The starting design was an antibody Fv that lay across a largely helical, acid-rich face of a DUF7344 domain-containing protein from Haloprofundus. All structures and binding outcomes here are computational predictions, and none comes from an assay.

Target: MSNDHTLGRRSDHPTHAPSTVVDRARLDEAFDALSNRRRRDVLYYLHQADGETVDVCDIADTMTAWEVECLDDVESDHFRSLLVSLRHIHLPKLDDVGAVTYDRDRDTVEQSDSSVIHDWVDLAAVEELT

Starting design: VH: EVQLQQSGPELVQPGASVKISCKTSGYGVTSHTVHWVKQSHGKSLEWIGGIDPSFGIPSYKQSFKDKATLTVDKSSSTAYMELNSLTSEDSAVYYCATLGTRYWGQGTLVTVSA VL: DILLTQSPAILSVSPGERVSFSCRASQSIEGFLHWFQQRINGSPRLLIEYANKLASGIPSRFSGSGSGTDFTLTINSVESEDIADYYCQQRDYMPITFGSGTKLEIK

Computed backbone of the complex, before any changes:
Amino acid sequence: MSNDHTLGRRSDHPTHAPSTVVDRARLDEAFDALSNRRRRDVLYYLHQADGETVDVCDIADTMTAWEVECLDDVESDHFRSLLVSLRHIHLPKLDDVGAVTYDRDRDTVEQSDSSVIHDWVDLAAVEELT
Amino acid sequence: EVQLQQSGPELVQPGASVKISCKTSGYGVTSHTVHWVKQSHGKSLEWIGGIDPSFGIPSYKQSFKDKATLTVDKSSSTAYMELNSLTSEDSAVYYCATLGTRYWGQGTLVTVSA
Amino acid sequence: DILLTQSPAILSVSPGERVSFSCRASQSIEGFLHWFQQRINGSPRLLIEYANKLASGIPSRFSGSGSGTDFTLTINSVESEDIADYYCQQRDYMPITFGSGTKLEIK
């Protein structure tokens, strides 16, 4: 006999209630992490690395190739801009939400064991990757 | 422990091609970029390019784009570098290196006869 | 391309002495400089990464310092096994570049 109300806080979709407020915040963080193409591409790269530790400069080199249609030269400005954004924006953000483990001292990264993010990354990969 | 085993020394004639192999083994290296580096006698180390084994996407220093071809065979954990149209200036020791150049092969001496 | 200038080309020291190797970058690379040792007929061996981080398995007599454009590798008590060429490297700007090297000799 649940008195489910339409007042503000509760949805009238009660089939599977969220477990806690922490669970919802964690999901919001995961979607925010996945809202950026470069953060998704990092996770795609790490998925192919099969849990191995990867050098951040190596990721940036591959991602430069993904972002630049003509690969006649290694574009120094593009590579550097991408590398800086990974170190200062994207890897810290992915690390904060538990999607990766970013070792700033060694400039290496590996995929973490978060199952929620991996499921969403797999789904996104179906739509984005051919 | 990470190990990179390169193919043996090559003695070749000008105009020929050579293909150098780099087999990787040990913890976690089958998905790491393999870098290639040239060391000519009496000269410093020079980066040639790198190749991502999972995606097969090479990158090259511009001066090597027409000289070197990087490939990878994931099933054997082996990276390859082919050098074409060899001249005496291509005589050098060639290294492979992985995990951002942290681990190096033993080197492959290529000697192009004068 | 980032030019890495190493000086001097040759260092001659006695066993047990402190020795320092210099590497200067043509523009700031912040702290993103790496040091390698290469013994005769050997492969390069990573000593120091990111200016001052000692690589795994490297003896504590090796240390690194510097940032921006000026970097130093130091051996605080040289041993005979340290006879080698020493190279600095950067990977933050493509293409990856190395210094010309400094040869360490023991008197």

Numbering runs sequentially along each chain. Binder residues are marked HC (heavy chain) or LC (light chain), and unmarked residues belong to the target. The heavy-chain loops covered Y45, Q48, W66 and the acidic D58 and D61. HC R102 and LC R91 both paired with D55, LC D92 paired with R80 and R87, and the second light-chain loop met D105 through D107. Each mutant was built on the best design at that point, called the parent sequence.

The first mutant was HC D52W + HC I57V + LC K53E. HC D52 had hydrogen-bonded to Y45 and T62, HC I57 had grazed A65 and W66, and LC K53 had paired with D105. In silico, affinity declined sharply relative to the parent sequence. The tryptophan lay against Y45, Q48, T62 and W66, and the valine against A65, while the glutamate hardly reached D105. Added nonpolar contact apparently could not repay the lost hydrogen bonds and salt bridge.

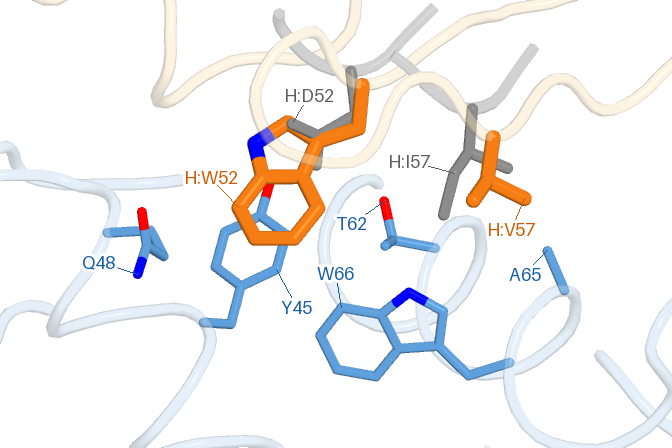
HC D52W and HC I57V near target Y45, Q48, T62, A65 and W66, with old side chains gray, new ones orange and target residues blue. Only one of the repeated predictions is pictured each time, with dashes for its possible hydrogen bonds; only those that persist from model to model count as bonds in the text.

Next came HC S31E + LC E30D + LC E49D. HC S31 had bonded to the Q48 backbone and touched A49, LC E30 had brushed R80, and framework residue LC E49 had paired with R106. Predicted binding strength seemed far lower than for the parent sequence. No reliable pose emerged, leaving the cause open, although a shorter acid might struggle to reach R106.

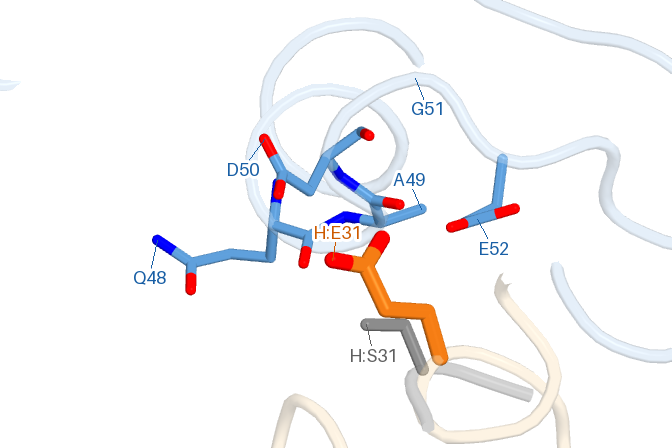
HC S31E, laid onto the earlier pose, beside target Q48 through E52.

HC S59G + LC E30D + LC Y93K removed a serine that bonded to D61, shortened the acid near R80, and replaced a tyrosine that rested on and hydrogen-bonded to R80. The modelled interface was likely much worse than that of the parent sequence. This complex also had no dependable placement. Glycine cannot make the serine's side-chain bond, and lysine could be repelled by R80, but both explanations were conjecture.

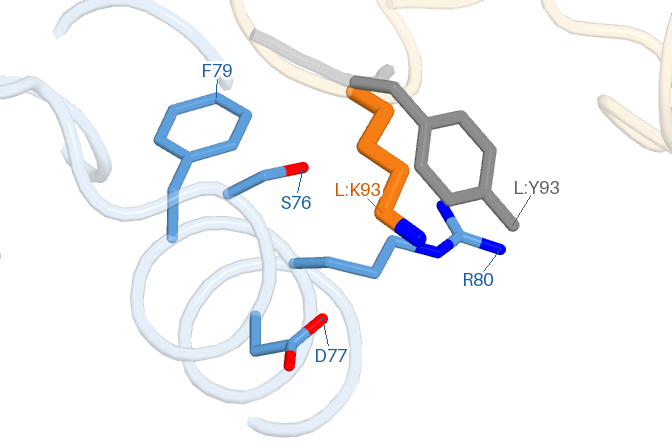
LC Y93K, laid onto the earlier pose, near target S76, D77, F79 and R80.

HC S31D + LC K53S + LC Y93F changed the residues that met Q48 and A49, D105, and R80, respectively. The set was predicted to be strongly unfavorable for binding. With the pose uncertain, I could only suspect the combined removal of the lysine's charge and the tyrosine's hydroxyl.

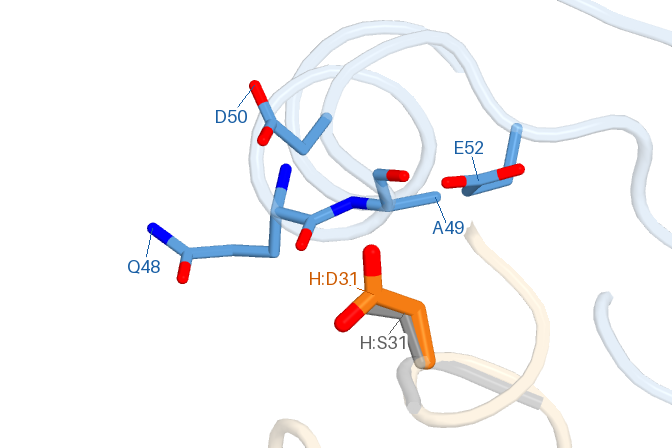
HC S31D, laid onto the earlier pose, near target Q48, A49, D50 and E52.

In HC T33N + HC D52Q + HC S54G, the threonine had leaned on D58, the aspartate had bonded to Y45 and T62, and the serine had skimmed Q48. As I read the prediction, this was a gain for binding, and it became the parent sequence. HC N33 took over the bonds to Y45 and T62 and added one to the D58 backbone, while HC Q52 rested against Y45 and T62. HC G54 still made little contact. Keeping those bonds while shedding a negative charge near an acidic helix plausibly helped, though no replacement was tested alone.

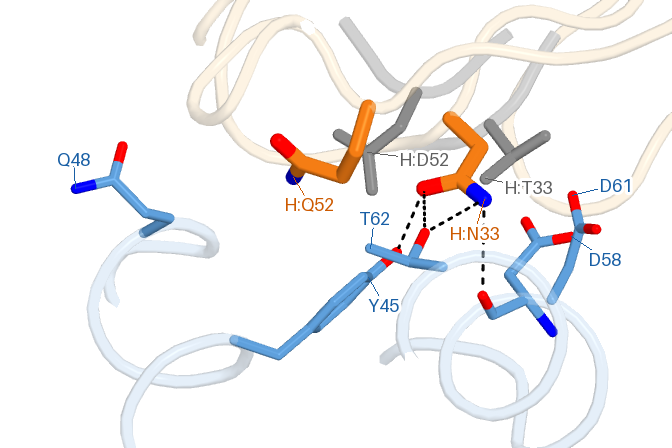
HC T33N and HC D52Q with target Y45, Q48, D58, D61 and T62.

HC T30P + HC G54K + LC Y93W altered a threonine now bonded to the Q48 backbone, the glycine nearby, and the tyrosine on R80. Computed affinity was on par with the parent sequence, which was kept. The proline had no stable contact, the lysine touched Q48 and paired with D50, and the tryptophan stayed on R80. The new salt bridge may have offset the lost hydrogen bond.

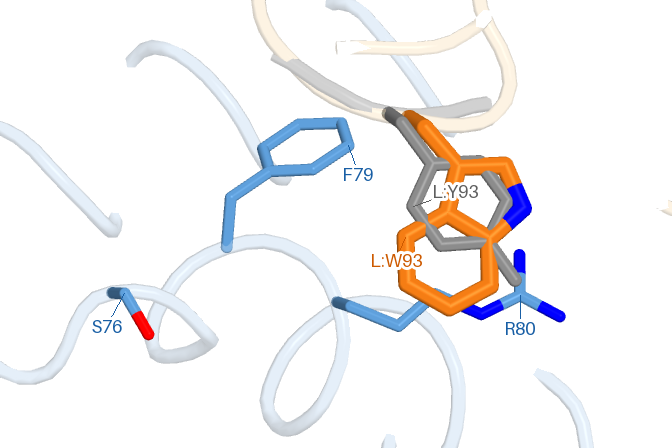
LC Y93W beside target S76, F79 and R80.

The following mutant was HC S31P + HC F55K + LC Y50W. The serine had bonded to the A49 backbone, the phenylalanine had nestled among Y45, Q48 and W66, and the tyrosine had covered R106 and D107, bonding to the R106 backbone. Modelled binding seemed weaker than for the parent sequence. Proline and tryptophan kept their neighbors but lost both hydrogen bonds, and the lysine only grazed Q48 and L129. Vacating the aromatic patch was a likely cost.

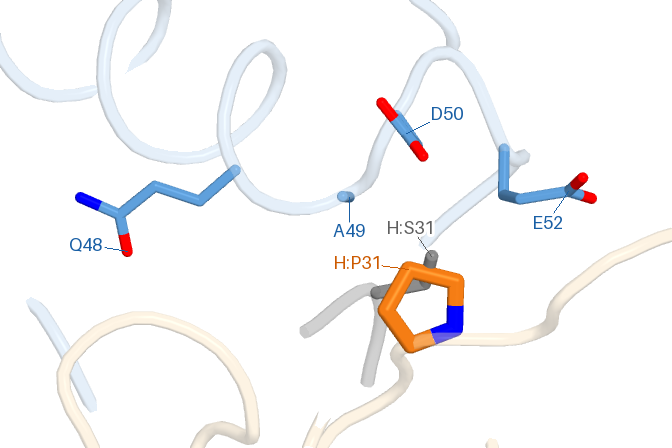
HC S31P next to target Q48, A49, D50 and E52.

LC K53R + LC R91E + LC Y93L replaced a lysine lying on D105 and R106, an arginine that paired with D55 and touched C57, and the tyrosine on R80. The predicted interface was likely far poorer than that of the parent sequence. No pose could be trusted. My main suspect was the charge reversal, which would put an acid opposite D55.

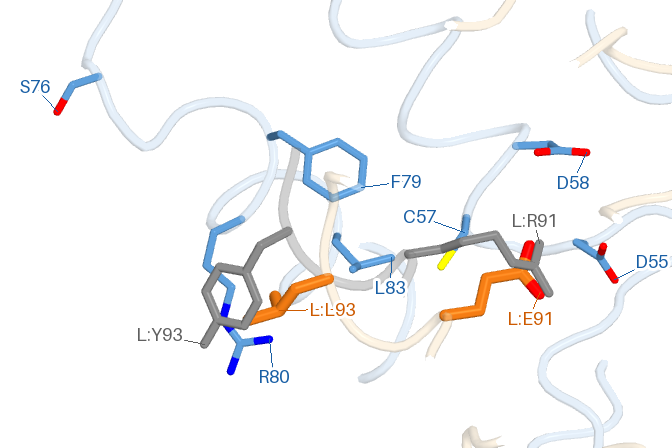
LC R91E and LC Y93L with target D55, C57, D58, F79, R80 and L83.

HC N33E + HC Q52H + LC E30M changed the asparagine bonded to Y45, T62 and D58, the glutamine beside it, and a glutamate with no steady partner. The combination was computed to be highly unfavorable for binding. The histidine kept the glutamine's contacts and the methionine reached R80, but HC E33 lost the hydrogen bonds and sat close to D58 and D61. Repulsion there probably dominated.

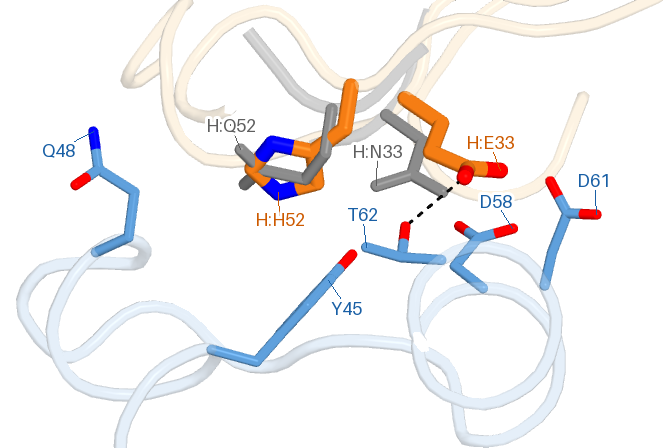
HC N33E and HC Q52H among target Y45, Q48, D58, D61 and T62.

In LC Y50M + LC K53R + LC M94H, the tyrosine had contacted R106 and D107, the lysine D105 and R106, and the methionine D61 and F79. I read the modelled result as a gain for binding, and all three replacements entered the parent sequence. LC H94 kept both neighbors and added a hydrogen bond to D61, and LC D92 settled against L83. LC M50 touched only D107, and LC R53 lay against the like-charged R106. The histidine offered the clearest rationale, since it suits a site that is part acidic and part aromatic, but its share was not isolated.

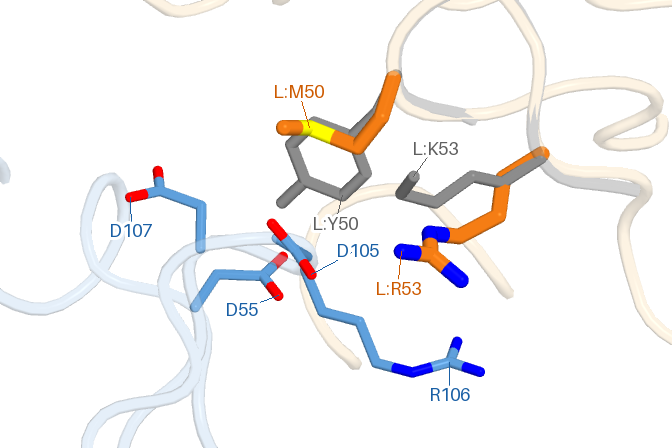
LC Y50M and LC K53R near target D55, D105, R106 and D107.

HC L99M + HC G100R + LC F32W involved a leucine just reaching D55, a glycine whose backbone bonded to D58, and a phenylalanine on R87 and D107. In silico, affinity fell relative to the parent sequence. The methionine found no steady partner, and the tryptophan kept the old contacts. The arginine lay on D55 and bonded to the R106 backbone, but the glycine's bond to D58 and the salt bridge from HC R102 to D55 disappeared, which suggested crowding.

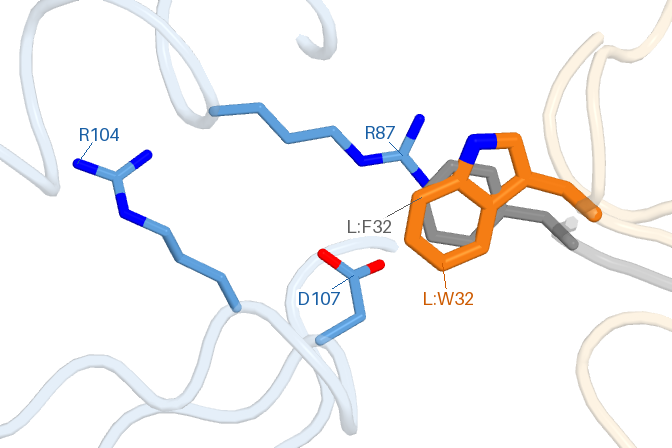
LC F32W with target R87, R104 and D107.

HC N33A + HC G54Y + HC I57R replaced the hydrogen-bonding asparagine, the glycine near Q48, and an isoleucine now resting on A65 and W66. Expected binding strength seemed lower than for the parent sequence. The tyrosine met Q48 and the arginine paired with E69, while the alanine scarcely reached D58. These peripheral additions apparently did not cover the loss of the asparagine's bonds and the isoleucine's packing.

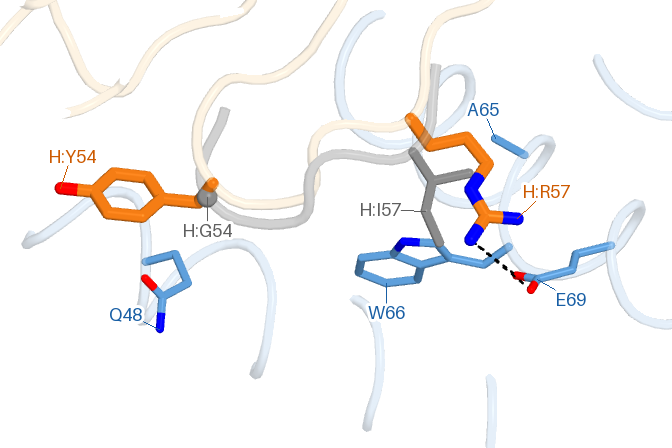
HC I57R and HC G54Y near target Q48, A65, W66 and E69.

In HC S31V + HC S59K + HC G100F, the old residues had hydrogen-bonded to the A49 backbone, D61 and D58, respectively. The computed interface was likely much worse than that of the parent sequence. The valine contacted Y45, Q48 and A49, the lysine paired with D61, and the phenylalanine covered D55, C57 and D58. However, HC N33 gave up its bonds to Y45 and D58 while gaining one to D61. The extra bulk may have shifted the heavy-chain loops.

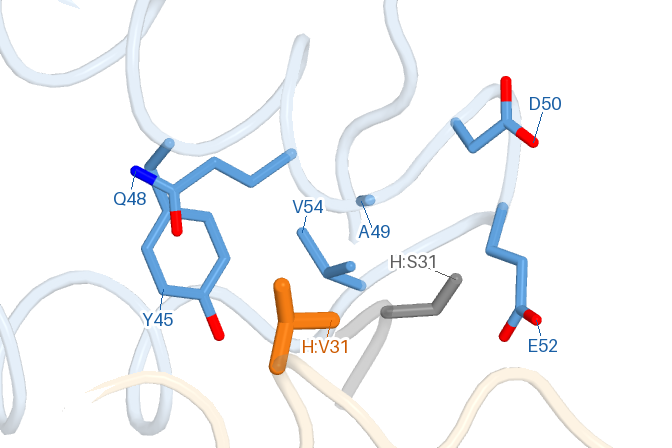
HC S31V beside target Y45, Q48, A49, D50, E52 and V54.

HC N33R + HC G54L + LC D92L changed the asparagine bonded to Y45, T62 and D58, the glycine by Q48, and the aspartate bridging R80 and R87. The set was predicted to be very unfavorable for binding. The arginine paired with D61 and HC L54 touched Q48, but the asparagine's bonds vanished, as did the one from HC H35 to D58. LC L92 retained only L83. Losing polar anchors on both chains probably outweighed the new ion pair.

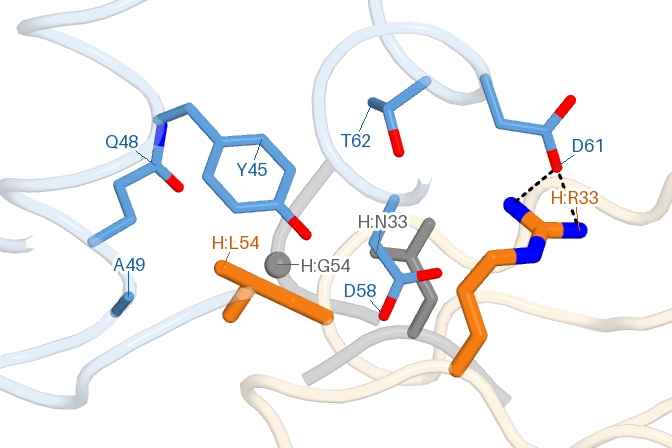
HC N33R and HC G54L with target Y45, Q48, A49, D58, D61 and T62.

HC F55L + LC R53L + LC R91K replaced the ring on Y45, Q48 and W66, the arginine beside R106, and the arginine paired with D55. To my eye, the prediction showed a loss for binding. The lysine preserved the D55 salt bridge, and LC L53 lay on D105 and R106 without repulsion. HC L55 reached only W66, so reduced coverage of the aromatic patch again seemed a likely cause.

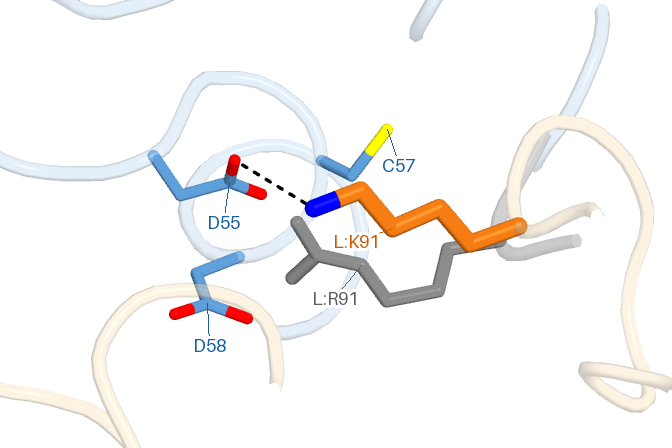
LC R91K beside target D55, C57 and D58.

In HC S31D + HC I57S + HC L99V, the serine had met A49 and E52, the isoleucine A65 and W66, and the leucine, faintly, D55. Modelled affinity was about level with the parent sequence, which stayed in place. The aspartate touched A49 but sat near the like-charged D50, and the other two made only glancing contact. The contacts did not explain why this cost so little, but HC S31D evidently could be tolerated in this background.

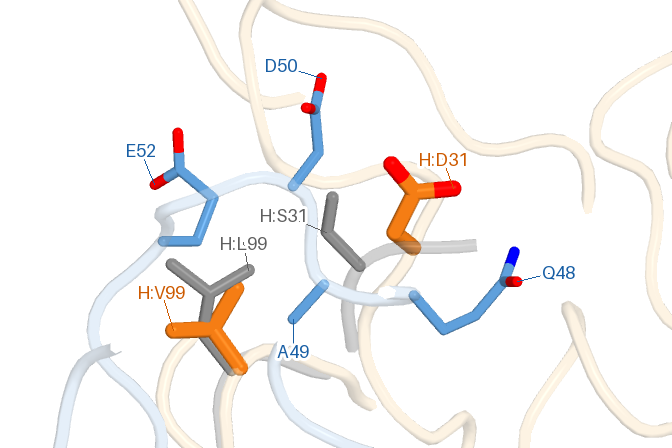
HC S31D and HC L99V, with target Q48, A49, D50 and E52.

The best design carried HC T33N + HC D52Q + HC S54G + LC Y50M + LC K53R + LC M94H. It was predicted to bind better than the starting design, with a confidently modelled interface.

Final design: VH: EVQLQQSGPELVQPGASVKISCKTSGYGVTSHNVHWVKQSHGKSLEWIGGIQPGFGIPSYKQSFKDKATLTVDKSSSTAYMELNSLTSEDSAVYYCATLGTRYWGQGTLVTVSA VL: DILLTQSPAILSVSPGERVSFSCRASQSIEGFLHWFQQRINGSPRLLIEMANRLASGIPSRFSGSGSGTDFTLTINSVESEDIADYYCQQRDYHPITFGSGTKLEIK

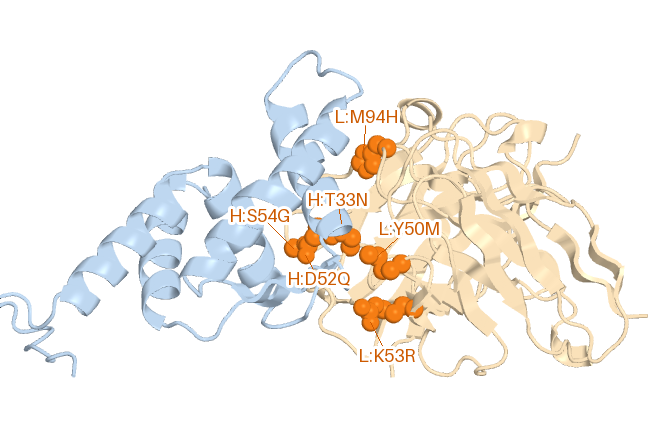
The final complex, with the target pale blue, the binder pale orange and the changed side chains as orange spheres.

For this target, the predictions favored neutral hydrogen-bonding side chains along the helix bearing D58, D61 and T62: asparagine at HC 33, histidine at HC 35 and LC 94, and serine at HC 59, with glutamine packed alongside at HC 52. They also favored phenylalanine at HC 55 against Y45 and W66, glycine at HC 100, positive charges at HC 102 and LC 91 for D55, and aspartate at LC 92 for R80 and R87, beside a tyrosine or tryptophan at LC 93. HC 30, 31, 54, 57 and 99 appeared more forgiving.

Because the replacements came in groups, these preferences remain inferences. The predictions argued against acids facing D55, D58 or D61, against bulk at HC 100, and against trading the hydrogen bonds of HC N33 for an extra salt bridge.